A shallow-looking list of hydrophobic groups does not describe the whole chemical problem at this site on the PTS EIIB type-2 domain-containing protein. A binder had to cover leucine, methionine and valine side chains while accommodating their charged neighbours and a glycine-rich stretch that offered mostly backbone.

Target sequence: MKKIQTVCGFGCGSSLLLRMKIQDVLKEQGLEADVFCGDVGTANATPCDAIFTSAELADRIKERASVPVIVINSFVDKKEITDKVLQYFQEEGM

Starting design, a 78-residue helical minibinder: SREEEMVAQIRDLLRKFAEYVVREGIELSEREIRHVVRSIVRRFKKSMKLEGISDEEIERESREQSRELKRLLREAAN

On the target, the glycine-rich stretch from Gly9 to Ser14 led into a helix carrying the nonpolar Leu16, Leu17 and Met20, along with Arg19, Lys21, Gln23 and Asp24. A loop from Asn73 to Val76 completed the site. All structures and binding outcomes here were computed, and none was measured. A script chose each substitution and applied it to the working design, the best design up to that point.

## Mutant 1: p.Ile26Val

Binder Ile26, in the loop after helix 1, rested against target Leu16. The prediction placed p.Ile26Val far above the starting design. Valine kept that contact, while binder Tyr20 reached target Leu16, binder Val36 met target Leu17, and binder Glu32 hydrogen-bonded to the backbone of target Cys12. Removing one carbon may have let the neighbouring helices settle more closely. This mutant became the working design.

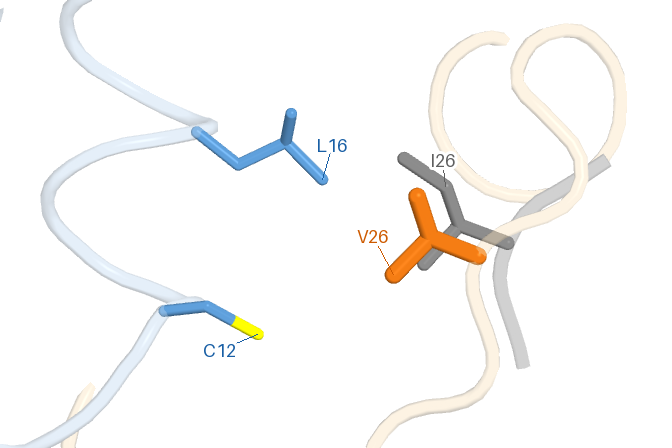
The p.Ile26Val site, with the old side chain in gray, the new one in orange, and target Cys12 and Leu16 in blue. Dashes in these pictures mark polar contacts in a single prediction; some don't hold up in repeat predictions, and the text doesn't count them.

## Mutant 2: p.Tyr20Trp

Tyr20, on binder helix 1, lay against target Leu16 and Met20 and hydrogen-bonded to Gln23. The substitution left a far weaker predicted binder and was dropped. Tryptophan kept those interactions and also reached target Arg19. Among other shifts, however, the hydrogen bond to target Cys12 and the contact between binder Val36 and target Leu17 disappeared. The larger ring may have unsettled the fit of helix 2.

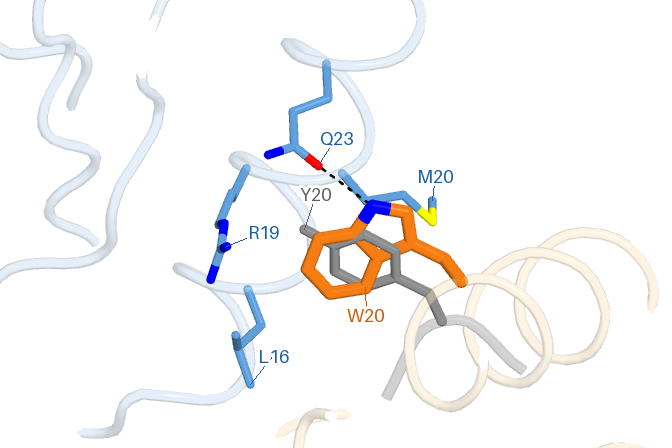
The p.Tyr20Trp site with target Leu16, Arg19, Met20 and Gln23.

## Mutant 3: p.Val21Met

Val21, also on binder helix 1, touched target Leu16. Given p.Val21Met, the binder was expected to bind far worse, so valine stayed. The mutant could not be placed reliably on the target. A long methionine may not have fitted the space that a compact valine occupied.

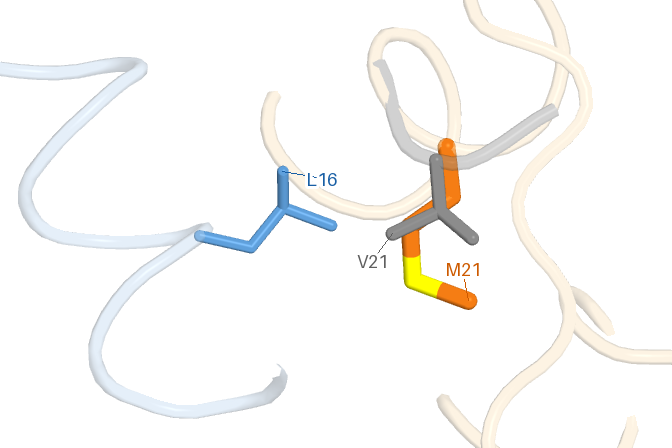
The p.Val21Met site beside target Leu16.

## Mutant 4: p.Arg71Asp

Arg71, on binder helix 3, made no consistent contact with the target. For predicted binding, p.Arg71Asp was strongly detrimental and was not kept. No dependable bound arrangement emerged, and the contacts did not explain why. Reversing the charge with a residue that favors helices poorly might have disturbed the binder's own fold.

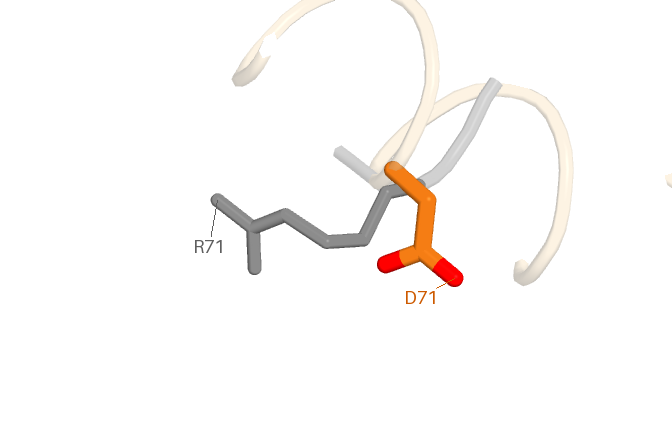
The p.Arg71Asp site, with no target residue near enough to be drawn.

## Mutant 5: p.Phe17Leu

The ring of Phe17, on binder helix 1, sat against target Leu16, Leu17 and Met20. With p.Phe17Leu, the binder's modelled grip was far worse, and its position on the target became uncertain. Leucine preserved the hydrophobic character but probably could not fill the space of the broad, flat ring. Phenylalanine was retained.

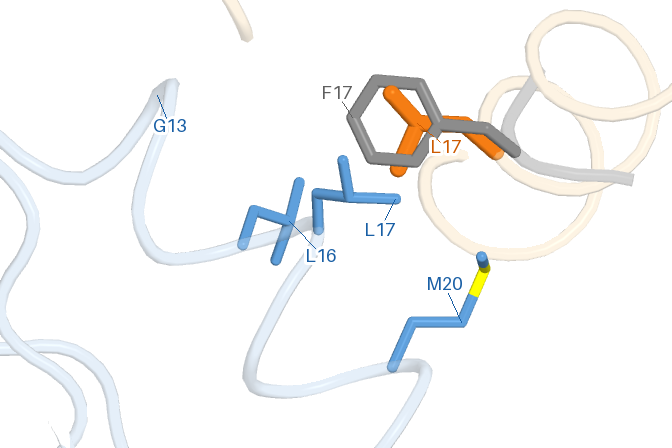
The p.Phe17Leu site with target Gly13, Leu16, Leu17 and Met20.

## Mutant 6: p.Phe17Gln

Glutamine next replaced binder Phe17 in its place against target Leu16, Leu17 and Met20. The calculation put p.Phe17Gln far below the working design, which stood unchanged. No trustworthy complex was obtained. Burying an amide among nonpolar side chains would probably have stripped away its water without supplying new hydrogen-bond partners.

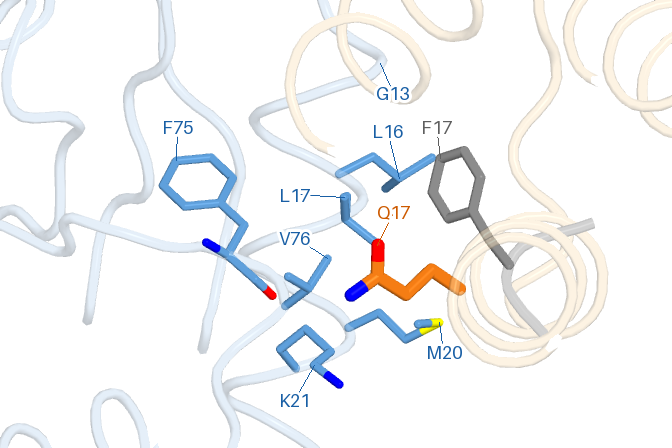
The p.Phe17Gln mutant laid onto the earlier design's pose, with target residues including Leu16, Leu17, Met20, Phe75 and Val76.

## Mutant 7: p.Arg43Gln

In the working design, Arg43 on binder helix 2 hydrogen-bonded to target Ser74 and leaned on both Ser74 and Val76. The substitution left a far stronger predicted binder. Glutamine lay along target Ser74, Phe75 and Val76 and hydrogen-bonded to the backbone of the latter two, while binder Tyr20 drew closer to target Gln23. The shorter, neutral side chain, able both to donate and to accept hydrogen bonds, apparently matched the loop's backbone better. It was carried forward alongside Val26.

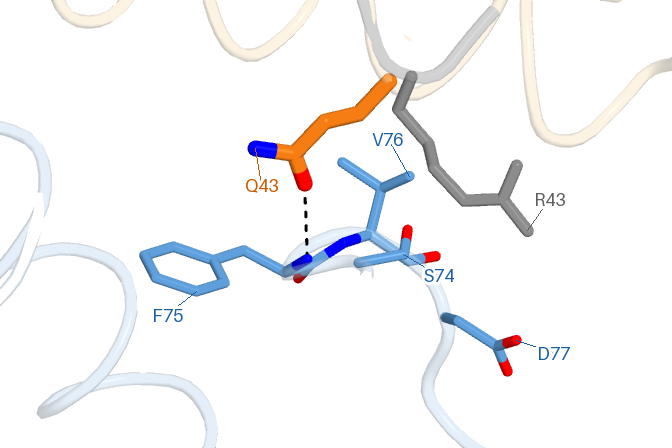
The p.Arg43Gln site with target Ser74, Phe75, Val76 and Asp77.

## Mutant 8: p.Phe44Tyr

Phe44, on binder helix 2, contacted target Val76. Given p.Phe44Tyr, the binder was expected to bind about as well as before. Tyrosine made the same contact, and its hydroxyl found no partner on the target, which suggested that it was tolerated but added little. The working design kept phenylalanine.

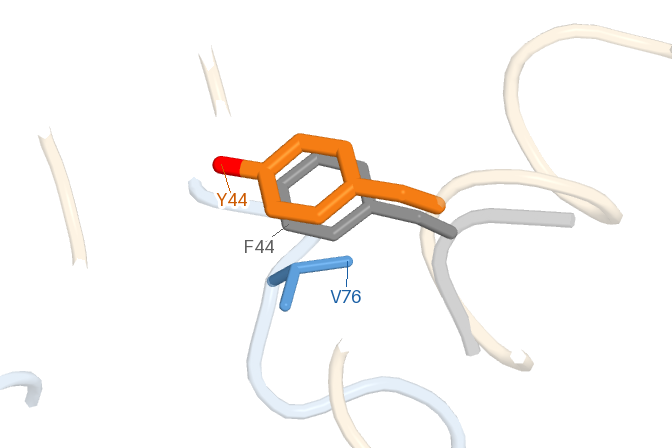
The p.Phe44Tyr site beside target Val76.

## Mutant 9: p.Phe17Met

This substitution put a flexible, sulfur-containing chain where binder Phe17 had met target Leu16, Leu17 and Met20. For computed binding, p.Phe17Met was highly detrimental and was discarded. The binder had no well-defined placement. As with leucine, hydrophobicity alone seemed unable to replace the shape and rigidity of the ring.

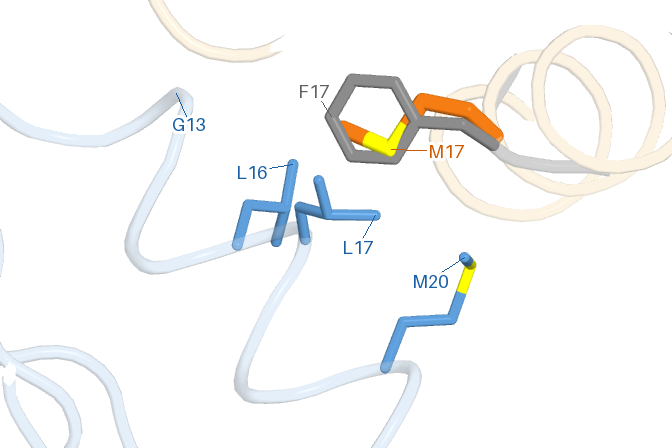
The p.Phe17Met site with target Gly13, Leu16, Leu17 and Met20.

## Mutant 10: p.Leu13Gly

Leu13, on binder helix 1, only grazed target Leu17, Met20, Lys21 and Val76. With p.Leu13Gly, the predicted grip was far worse, and no reliable complex emerged. Such light contacts hardly explained so large a loss. Glycine may have destabilized the helix as well as opening a gap at the edge of the hydrophobic patch. Leucine stayed.

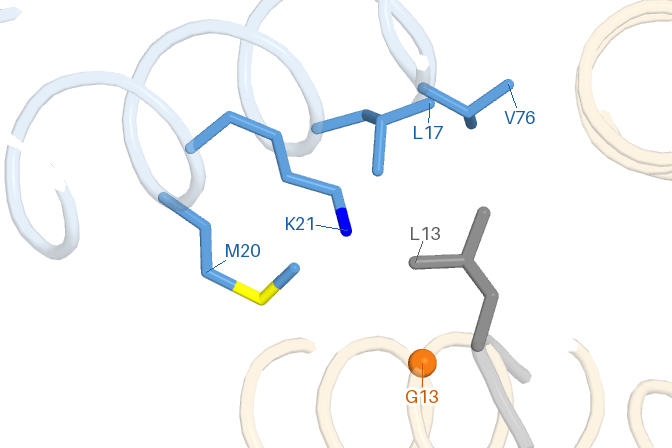
The p.Leu13Gly site with target Leu17, Met20, Lys21 and Val76.

## Mutant 11: p.Tyr20Leu

Binder Tyr20 now lay against target Leu16, Met20 and Gln23, still hydrogen-bonding to the last. Modelling placed p.Tyr20Leu far below the working design, and it was set aside. Leucine kept the two hydrophobic contacts but lost Gln23 entirely, while binder Phe17 picked up target Gly13. The aliphatic chain probably lacked the reach and polar tip needed to span both kinds of surface.

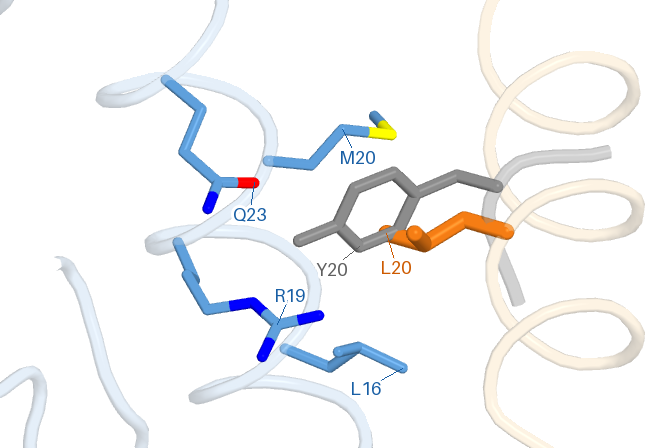
The p.Tyr20Leu site with target Leu16, Arg19, Met20 and Gln23.

## Mutant 12: p.Phe44Ile

A branched aliphatic chain replaced the ring of binder Phe44 beside target Val76. The substitution left an about equally good predicted binder and was not adopted. Isoleucine still touched Val76, although binder Tyr20 lost its close packing against target Gln23. Covering this valine did not appear to require an aromatic ring.

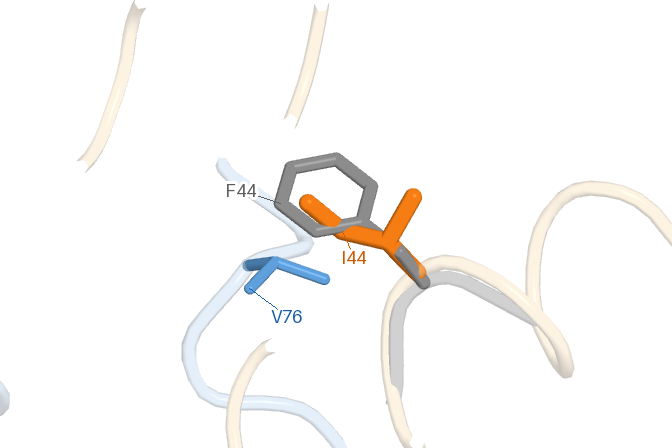
The p.Phe44Ile site beside target Val76.

## Mutant 13: p.Phe17Trp

Binder Phe17, in contact with target Leu16, Leu17 and Met20, was exchanged for a larger aromatic residue. Given p.Phe17Trp, the binder was predicted to bind far worse. Tryptophan touched target Gly13, Leu17 and Met20 but not Leu16, and binder Val36 lost target Leu17. The indole was probably too bulky for the place that the phenyl ring filled, and the working design remained as it was.

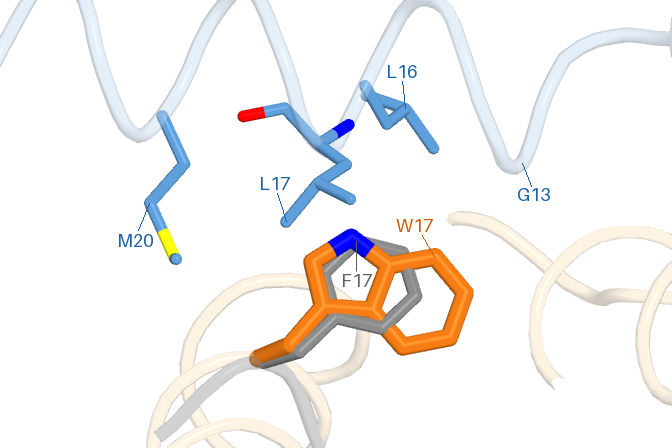
The p.Phe17Trp site with target Gly13, Leu16, Leu17 and Met20.

## Mutant 14: p.Ser39Leu

Ser39, on binder helix 2, had hydrogen-bonded to target Ser14 in the starting design but had no persistent target partner in the working design. For predicted binding, p.Ser39Leu was beneficial. Leucine reached target Phe75 and binder Val36 gained target Ser14, although binder Gln43 lost its hydrogen bond to the backbone of target Val76. The added nonpolar contact plausibly outweighed that loss. Leu39 joined Val26 and Gln43 in the working design.

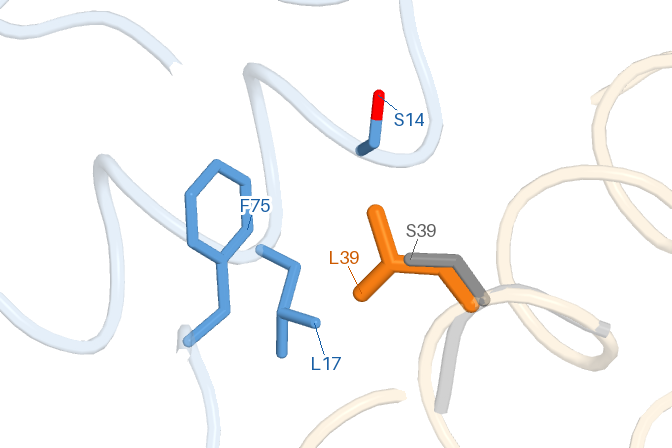
The p.Ser39Leu site with target Ser14, Leu17 and Phe75.

## Mutant 15: p.Tyr20Met

Binder Tyr20 still spanned target Leu16, Met20 and its hydrogen-bond partner Gln23. With p.Tyr20Met, the computed grip was far worse, so tyrosine was kept. Methionine held only Leu16 and Met20. The salt bridge from binder Lys16 to target Asp24 also vanished, as did the contacts of binder Val36 with target Ser14 and Leu17. Tyrosine seemed to help position the binder well beyond its immediate neighbours.

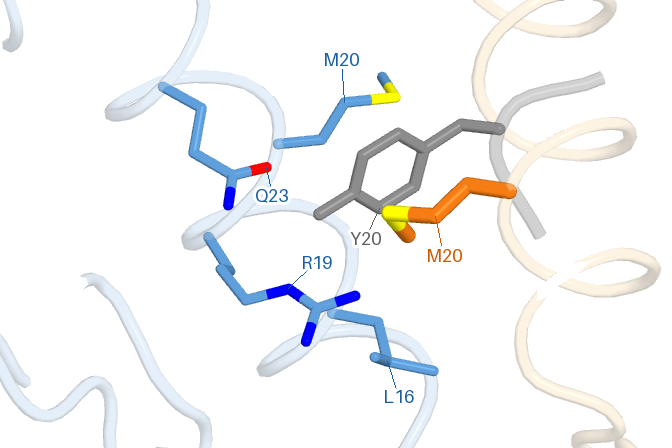
The p.Tyr20Met site with target Leu16, Arg19, Met20 and Gln23.

## Mutant 16: p.Glu24Gly

Glu24, late in binder helix 1, formed a salt bridge with target Arg19. The prediction put p.Glu24Gly far below the working design, and it was rejected. Glycine made no lasting target contact and the binder shifted, separating binder Glu32 from target Gly11 and binder Val36 from target Ser14. Loss of the charge pair, a looser helix end, or both could have been responsible.

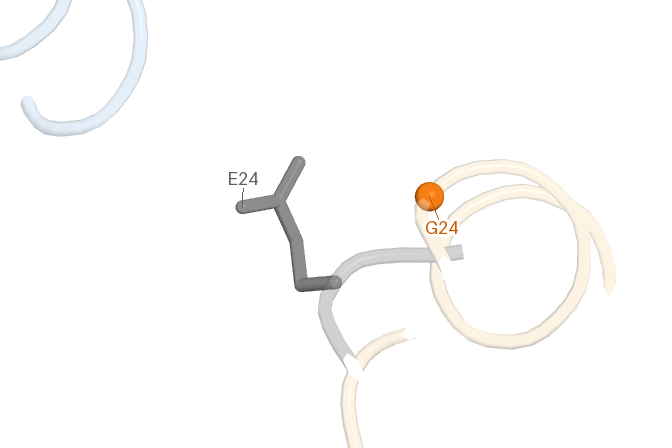
The p.Glu24Gly site, with the old binder laid onto the new pose and no target residue near enough to be drawn.

## Mutant 17: p.Phe44Leu

Leucine replaced binder Phe44, whose target partner was still Val76. The substitution left predicted binding about the same, and phenylalanine stayed. Leucine preserved the contact, as tyrosine and isoleucine had, suggesting that a range of sizeable hydrophobic side chains could serve here.

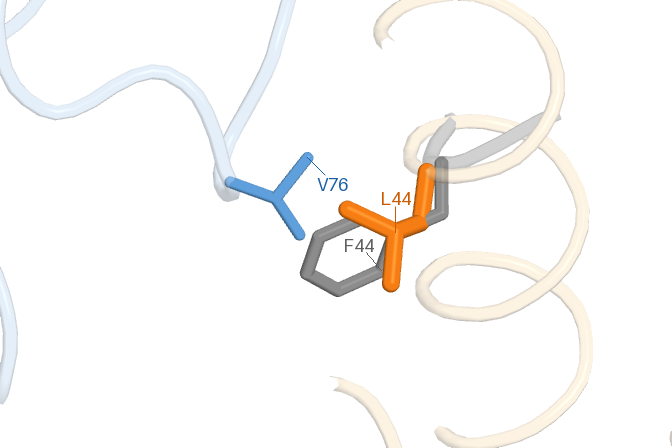
The p.Phe44Leu site beside target Val76.

## The final design and what the predictions favored

The best design was mutant 14, carrying p.Ile26Val + p.Ser39Leu + p.Arg43Gln. It was predicted to bind far better than the starting design, and its interface was modelled with confidence.

Final sequence: SREEEMVAQIRDLLRKFAEYVVREGVELSEREIRHVVRLIVRQFKKSMKLEGISDEEIERESREQSRELKRLLREAAN

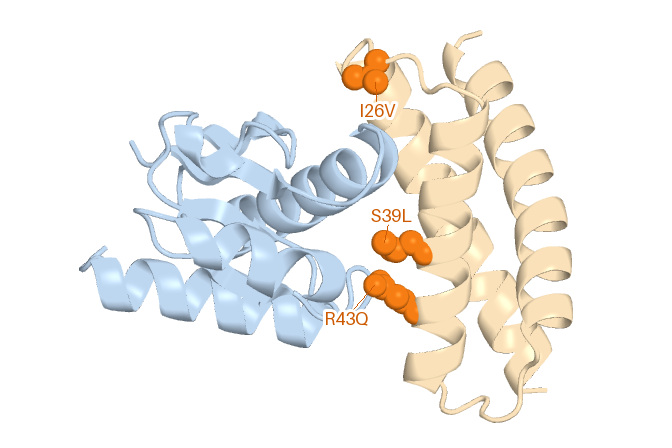
The whole final complex, with the target in pale blue, the binder in pale orange, and the side chains that differ from the start as orange spheres.

Against the target helix, the predictions favored two closely fitted aromatic residues. Binder Phe17 covered target Leu16, Leu17 and Met20, and its aliphatic, polar and larger replacements all fared far worse. Binder Tyr20 linked that patch to target Gln23. Its size appeared to matter as well as its hydrogen bond, since tryptophan kept such a bond and still fell far behind. Around target Leu16, compact valines were preferred at binder positions 21 and 26.

Along the target loop, the predictions favored a neutral amide at binder position 43 to hydrogen-bond with the backbone, and a leucine at 39 to cover target Phe75. Binder position 44 was permissive, accepting each aromatic or aliphatic residue tried against target Val76.

At the margins, binder Lys16 and Glu24 paired with target Asp24 and Arg19, respectively. Binder Glu32 bonded to the backbone of target Cys12, and binder Val36 and Ile40 helped bury target Leu17. Of these binder residues, only Glu24 was varied, so the importance of the others remained an inference. The predictions argued against glycine at binder positions 13 and 24, against extra bulk beside target Leu16, and against aspartate at binder position 71, even though it lay away from the interface.